Q: What is the target?

A: An exosome protein from Ignisphaera aggregans, possibly just one domain of it.

Q: Here are the starting sequences.

Target: MINMRKATLSRIIITTHCHATEDVEKVKQALLNVFPPNLRDSINIEQETLYGYHGNPIIRFKIVLEGDEAVEMLKYLLKMLKETDRNLIINTIDVRYNKKSNEFFMRLSKQEAYMGNIAVYDGDDAIRVSISFSVEKSLEAARNLLENLIKDGVYRSV

Binder, a 91-residue miniprotein: SEEEEQEAENKRALRNLRILTKLFEKYQRRYENGEDEDEEEGKRILRRRYAGMKSLHEQLEASGIYEKFPELKRENSANVERAQAVVEALQ

Predicted complex (target, then binder):
């Protein structure tokens, strides 16, 4: 029997866009605010300029965390989400999990992140979180992993 | 302030109830059309979403917001009652 707790997820990718009408530094700050404070100075923000339909520039920010940092990041996100948002994610996990790729997706509010909050968002202009799981490829295993991480972080936050 | 925090919680709960309502209705249609590969998993999904809707509705009622917006109460209560009927009909 393999000890799967050490290899629960392999990677977390966080992306967001800065549209031409947005303040670049505010969007970058919103992005940094979703990370644990101890990681903010060391993360590598990849930057790419894209062009929209009319040629307008769009900046795409991308951060990749792997291994222990990815686990720490996911635990932080789940801890900082309000209980009602955590419950929403669990209650709708079937639309957020892709079994073929064993990936979990969620979107966070750019505006709330700028204000220092982590909040689920259902629109297109979001901070996008993509998590590659290492556990069994199943909806049940994905849900159990998330529930266990919530239990670990929330109960120990006294 | 405490009032600002309660307002933020209410906005979040209303948004989440709207999301769950839409996803419940979408899944109900899929389930009724027989599109689930696993019928028992489909029942579990519907039951879980209903439980979430009920919980958010109760939270909103306890917050006092429905006293200020009775039309919102009627809409959300109707959505929860419809979801309840669907779940109670599951075997």
């Amino acid at each position: 029997m393999i000890n799967m707790r050490k290899a629960t997820l392999s990677r977390i990718i966080i992306t967001t866009h800065c549209h031409a009408t947005e303040d670049v530094e505010k969007v970058k700050q919103a992005l940094l605010n979703v990370f644990p404070p101890n990681l903010r100075d060391s993360i590598n923000i990849e930057q790419e300029t894209l062009y929209g339909y009319h040629g307008n520039p769009i900046i795409r920010f991308k951060i990749v965390l792997e291994g222990d940092e990815a686990v720490e990041m996911l635990k932080y996100l789940l801890k900082m989400l309000k209980e009602t948002d955590r419950n929403l994610i669990i209650n709708t996990i079937d639309v957020r999990y892709n079994k073929k790729s064993n990936e979990f997706f969620m979107r966070l509010s750019k505006q709330e992140a700028y204000m220092g909050n982590i909040a689920v968002y259902d629109g297109d202009d979001a901070i996008r979180v993509s998590i590659s799981f290492s556990v069994e490829k199943s909806l049940e295993a994905a849900r159990n992993l998330l529930e266990n991480l919530i239990k670990d972080g929330v109960y120990r936050s006294v | 302030s405490e009032e600002e925090e309660q307002e933020a919680e209410n906005k979040r709960a209303l948004r989440n109830l709207r999301i769950l309502t839409k996803l419940f209705e979408k899944y109900q249609r899929r389930y009724e059309n027989g599109e689930d590969e696993d019928e028992e998993e489909g029942k579990r999904i519907l039951r879980r979403r209903y439980a979430g809707m009920k919980s958010l509705h109760e939270q909103l009622e306890a917050s006092g917001i429905y006293e200020k917006f009775p039309e919102l109460k009627r809409e959300n209560s109707a959505n929860v009652e419809r979801a309840q009927a669907v779940v109670e009909a599951l075997q």

Where is the site?

A: It centres on a helical stretch of the target from Thr84 to Val95, flanked by loop residues Lys82 and Val120 to Asp122, and helical Leu139, Arg143 and Glu147. The binder's first two helices face it. All structures and outcomes here are computed, not measured. Each trial alters the template, the best binder so far.

Q: The first trial changes leucine 20 to methionine and arginine 48 to proline. Leu20, in the first helix, contacts target Leu88; Arg48, in the second, contacts Asn91 and Arg143. How is the favourability of binding affected?

A: It is predicted to stay about level, so the template stands. Met20 keeps target Leu88 and adds Asn91, which Pro48 only grazes. Proline usually strains helices, but gains and losses may cancel here.

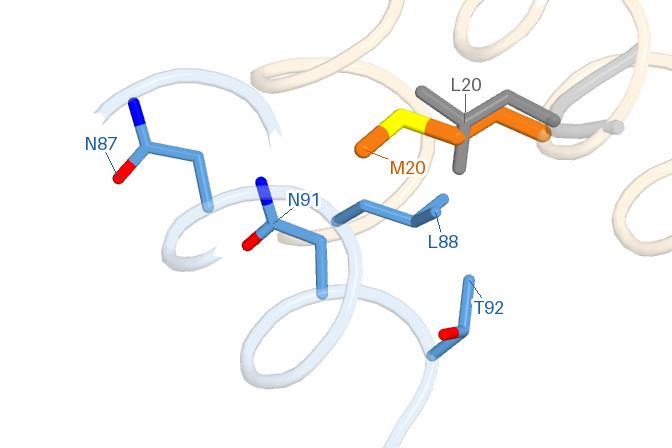
Leucine 20 to methionine near target Leu88 and Asn91, with the old side chain gray, the new orange and target residues blue. Throughout, dashed lines are the polar contacts of just the one model drawn; the text follows the consensus of the predictions, so the two can differ.

Q: First-helix Asn16 hydrogen-bonds to target Asp85 and the Thr84 backbone, and touches Leu88. Is binding better after asparagine 16 to aspartate?

A: No, it is predicted to be far worse, with no reliable placement on the target. Aspartate cannot donate those hydrogen bonds, and probably repels target Asp85.

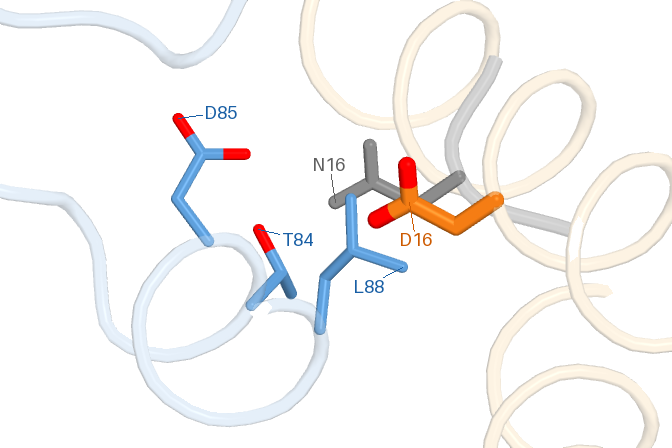
Asparagine 16 to aspartate near target Thr84, Asp85 and Leu88.

Q: Second-helix Gly52 just brushes target Asn91. How would binding shift with glycine 52 to alanine?

A: It is predicted to strengthen, and this becomes the template. Ala52 rests against target Asn91. Its methyl group probably fills a small gap, and alanine also suits helices better than glycine.

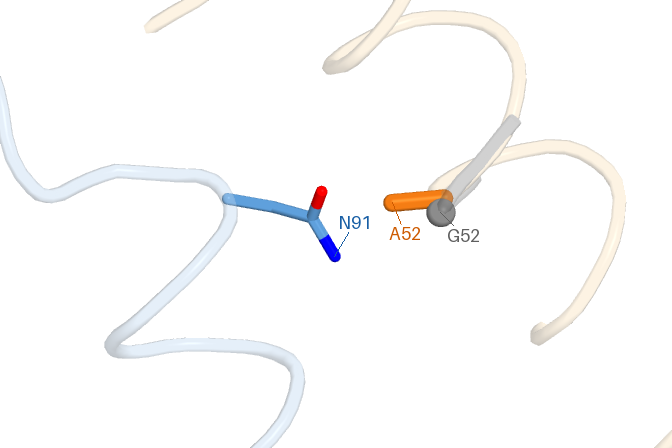
Glycine 52 to alanine beside target Asn91.

Q: Second-helix Arg49 forms a salt bridge with target Asp94. What does arginine 49 to lysine do to the favourability of binding?

A: It goes down in the prediction. Lys49 keeps the bridge and adds a hydrogen bond to target Asn91's backbone. However, binder Arg15 and Asn16 lose their hydrogen bonds to Val120 and Asp85, which may outweigh that gain.

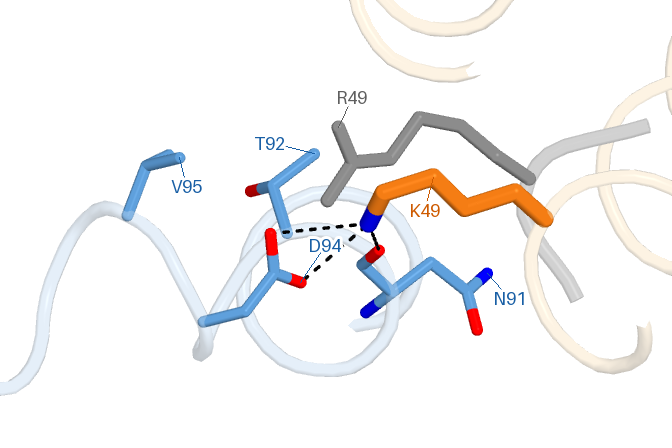
Arginine 49 to lysine near target Asn91 and Asp94.

Q: Is binding better after asparagine 16 to leucine with arginine 49 to glutamate? The old residues bond to target Thr84 and Asp85, and to Asp94, respectively.

A: No, it is predicted to be far worse, and the binder finds no dependable position. Leucine's side chain cannot hydrogen-bond, and glutamate would face target Asp94 with a like charge. Either could be responsible.

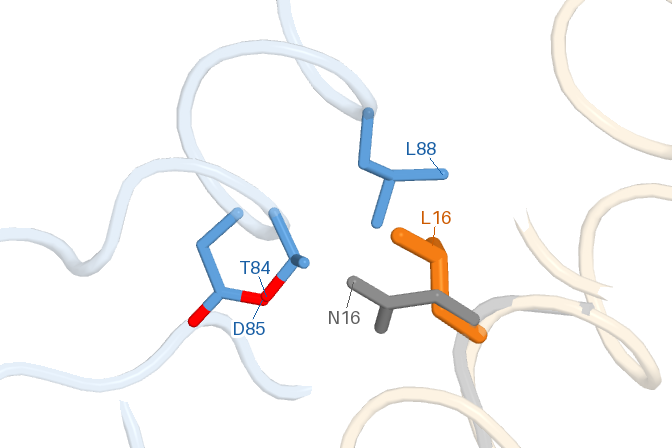
Asparagine 16 to leucine, laid onto the earlier design's pose, near target Thr84, Asp85 and Leu88.

Q: Arg48 touches target Asn91 near Arg143, while Arg49 pairs with Asp94. How would binding shift with arginine 48 to asparagine plus arginine 49 to lysine?

A: It would likely weaken greatly, leaving no trustworthy binding arrangement. Lysine alone costs less on this template, so Asn48 probably adds to the damage, alone or in combination.

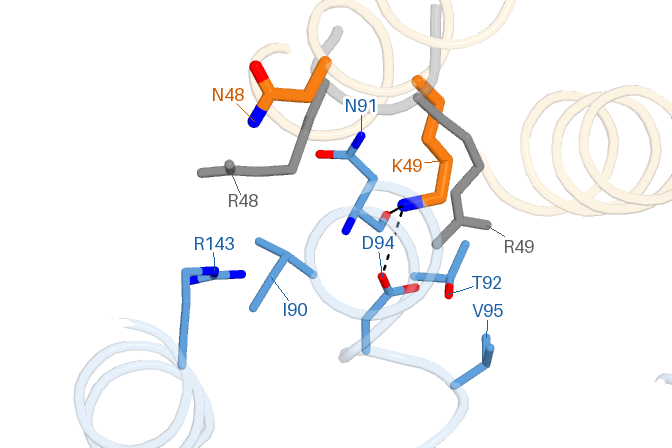
Arginine 48 to asparagine and arginine 49 to lysine near target Asn91, Asp94 and Arg143.

Q: First-helix Ile19 lies against target Leu88 and Asp122, and Arg48 against Asn91. How is favourability affected by isoleucine 19 to alanine with arginine 48 to tyrosine?

A: Predicted favourability falls steeply, and the binder moves. Ala19 now meets target Tyr121, while Tyr48 reaches Val95, Arg107 and Asp122. Binder Arg15 loses its salt bridge to Asp85. Shrinking one side chain while adding a ring elsewhere may spoil the original fit.

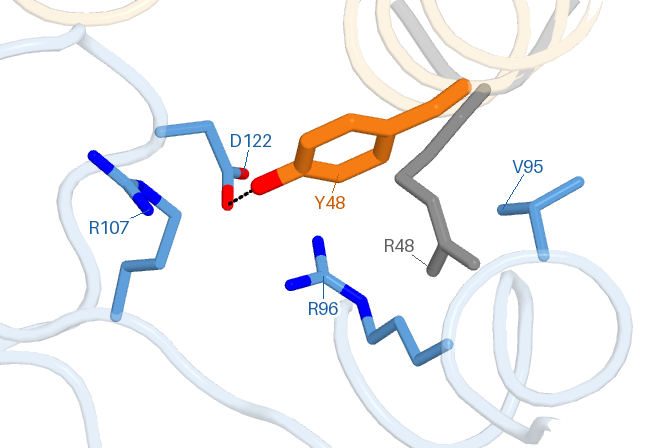
Arginine 48 to tyrosine, with the old binder laid onto the new pose, near target Val95, Arg107 and Asp122.

Q: Second-helix Glu41 lightly touches target Leu139 and Arg143. Is binding better after glutamate 41 to lysine?

A: No, it is predicted to be worse. Lys41 only skims target Leu139. Reversing the charge probably turns a loose attraction to Arg143 into repulsion.

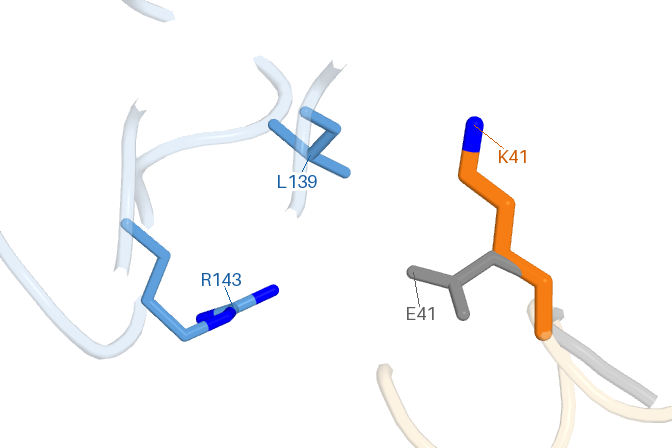
Glutamate 41 to lysine near target Leu139 and Arg143.

Q: Arg48 contacts target Asn91 and sits close to the like-charged Arg143. How would binding shift with arginine 48 to leucine?

A: It would likely weaken. Leu48 hardly reaches target Asn91, and binder Arg44 now lies near Arg143, so like charges still meet. Lost reach may matter, though the level result with Pro48 and Met20 leaves that uncertain.

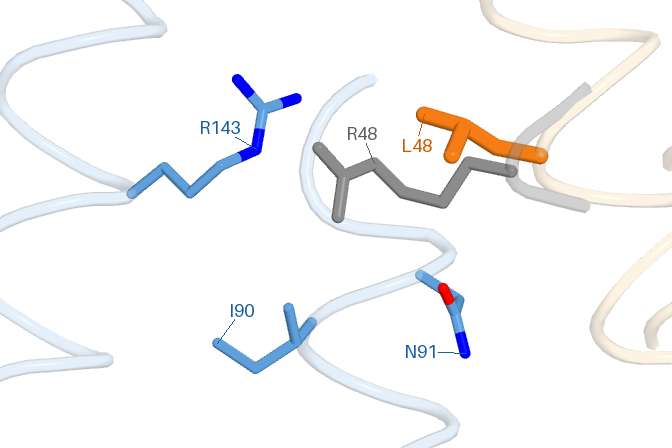
Arginine 48 to leucine near target Asn91 and Arg143.

Q: In the first helix, Arg12 contacts target Lys82, Thr84 and Asp85, while Arg15 bonds to Asp85 and the Val120 backbone. How is favourability affected by arginine 12 to tryptophan with arginine 15 to isoleucine?

A: It is predicted to drop sharply, with no credible docked position. Greasy side chains probably serve this polar patch poorly, though the two effects cannot be separated.

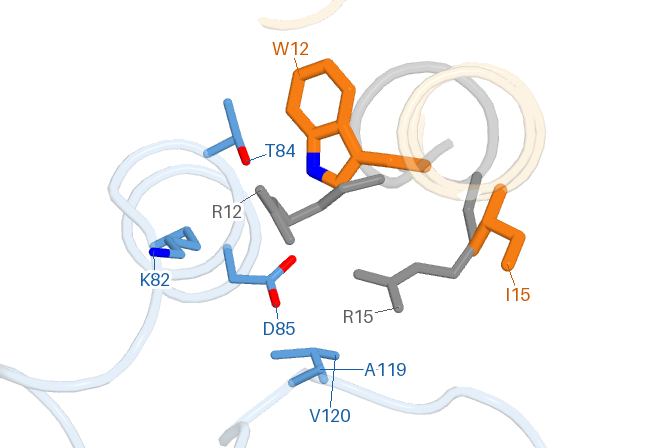
Arginine 12 to tryptophan and arginine 15 to isoleucine, laid onto the earlier design's pose, near target Thr84, Asp85 and Val120.

Q: Is binding better after just arginine 15 to asparagine, at the position linking target Asp85 and Val120?

A: No, it is predicted to be far worse. Asn15 makes no lasting contact, and the design suffers even though binder Arg12 takes over the bridge to Asp85. Position 15 apparently needs length and positive charge, which isoleucine also lacks.

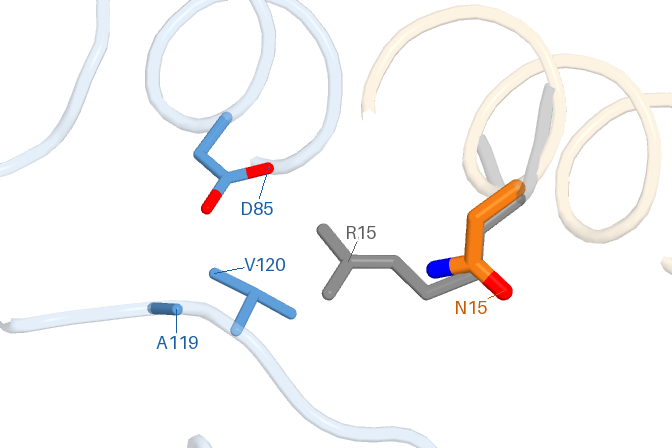
Arginine 15 to asparagine near target Asp85 and Val120.

Q: Asn16 bonds to target Thr84 and Asp85, whereas the binder's loop residue Asp36 has no regular target contact. How would binding shift with asparagine 16 to serine plus aspartate 36 to valine?

A: It would probably strengthen, and both changes enter the template. Ser16 only brushes target Thr84 and Leu88, Val36 still makes no lasting contact, and binder Arg49 gains a hydrogen bond to Asn91's backbone. These contacts don't clearly explain the gain or assign credit, but Asn16's hydrogen bonds appear dispensable.

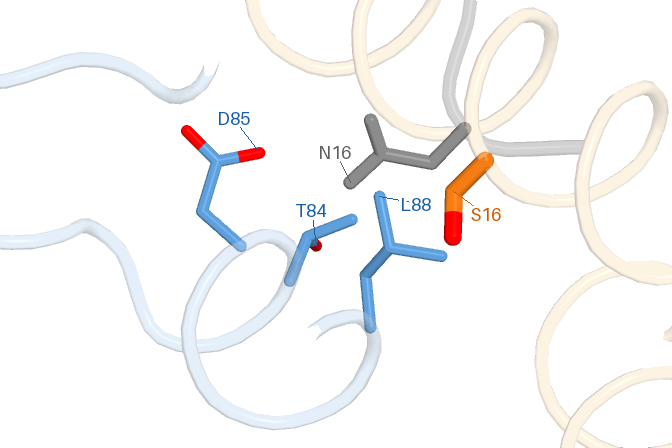
Asparagine 16 to serine near target Thr84, Asp85 and Leu88.

Q: Arg49 now bonds to target Asn91 and Asp94, and Ala52 touches Asn91. How is favourability affected by arginine 49 to histidine with alanine 52 to leucine?

A: It goes down in the prediction. His49 touches target Thr92 and hydrogen-bonds to Asp94, but loses the salt bridge and backbone bond. Leu52 still contacts Asn91. The lost charge is a plausible cause, though leucine's bulk could contribute.

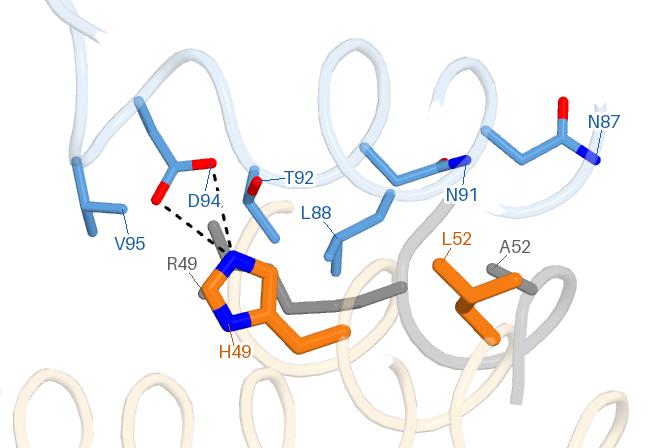
Arginine 49 to histidine and alanine 52 to leucine near target Asn91, Thr92 and Asp94.

Q: Ile19 rests on target Leu88. Is binding better after isoleucine 19 to glutamate?

A: No, it is predicted to be worse. Glu19 still touches target Leu88 but brings negative charge near Asp122, and binder Arg15 loses its bond to Val120. Repulsion probably unsettles this corner.

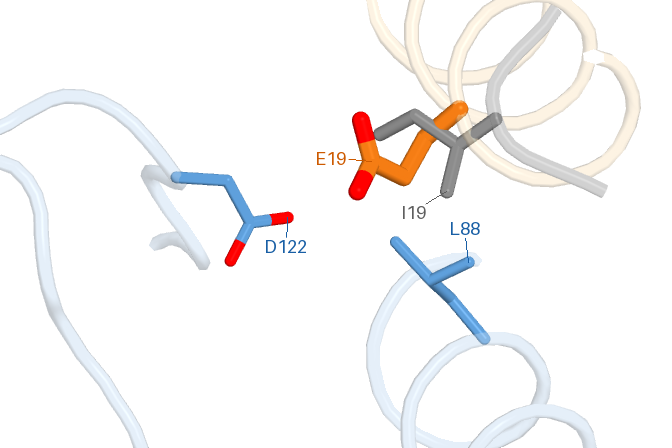
Isoleucine 19 to glutamate near target Leu88 and Asp122.

Q: First-helix Leu23 contacts target Thr92, and Arg48 lies against Arg143. How would binding shift with leucine 23 to arginine plus arginine 48 to lysine?

A: It would likely weaken greatly. Arg23 touches target Thr92 and Val95, while Lys48 loses the close fit with Arg143 but remains near its charge. Burying a charge against uncharged residues may be costly, though neither change is isolated.

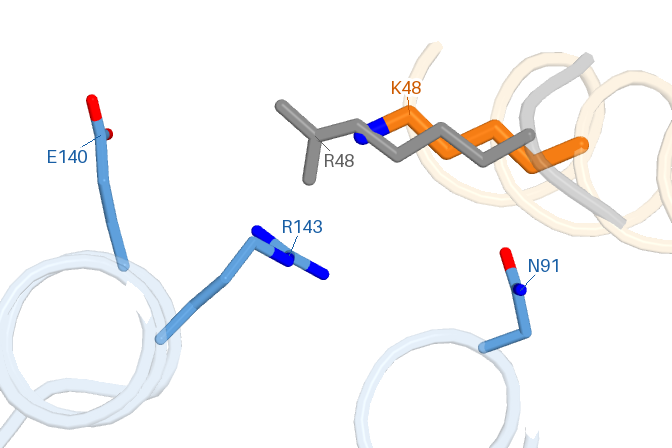
Arginine 48 to lysine near target Asn91 and Arg143.

Q: On the current template, Arg49 bonds to target Asp94 and the Asn91 backbone. How is favourability affected by arginine 49 to lysine?

A: It goes up in the prediction, and the change is kept. Lys49 preserves both bonds, and binder Leu20 gains contact with target Thr92. The same change hurts on the earlier template, so its effect depends on context. Perhaps with Ser16 there is less first-helix bonding to disrupt.

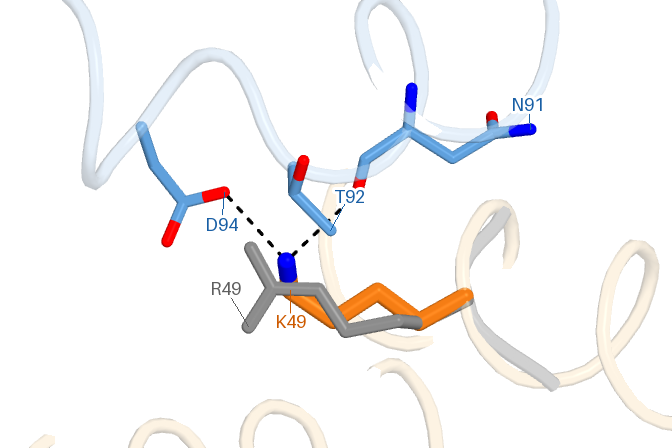
Arginine 49 to lysine near target Asn91, Thr92 and Asp94.

Q: Which design is best overall?

A: The one combining asparagine 16 to serine, aspartate 36 to valine, arginine 49 to lysine and glycine 52 to alanine. It is predicted to bind far better than the start, with a confidently modelled interface.

Final binder: SEEEEQEAENKRALRSLRILTKLFEKYQRRYENGEVEDEEEGKRILRRKYAAMKSLHEQLEASGIYEKFPELKRENSANVERAQAVVEALQ

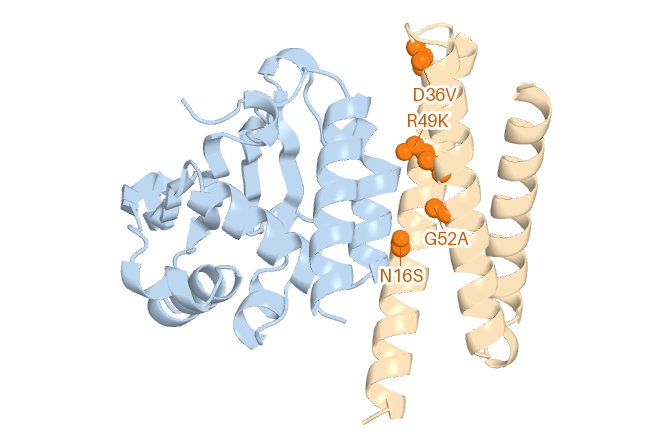
The final complex, with the target pale blue, the binder pale orange and side chains that differ from the start as orange spheres.

Q: What does this target want from a binder?

A: The predictions favor a nonpolar centre with charged edges. Binder Ile19, Leu20 and Leu23 cover target Leu88, Thr92 and Val95, with small Ala52 against Asn91. Position 49 favors a long, positive side chain for target Asp94, with lysine or arginine preferred depending on context.

Binder Arg15 appears especially important, bonding to target Val120's backbone and, in the final model, joining Arg18 at Asp122. Binder Arg12 lies against Lys82 and Thr84, and position 16 accommodates a small, neutral, polar residue. Binder Arg48 bridges to target Glu147 in the final model, and no design replacing it comes out ahead.

The predictions argue against negative charge at binder positions 16 and 19, positive charge at 41, and shortening Arg15. Less certainly, since these come in paired changes, they disfavor charge at 23 and losing the positive charge at 49.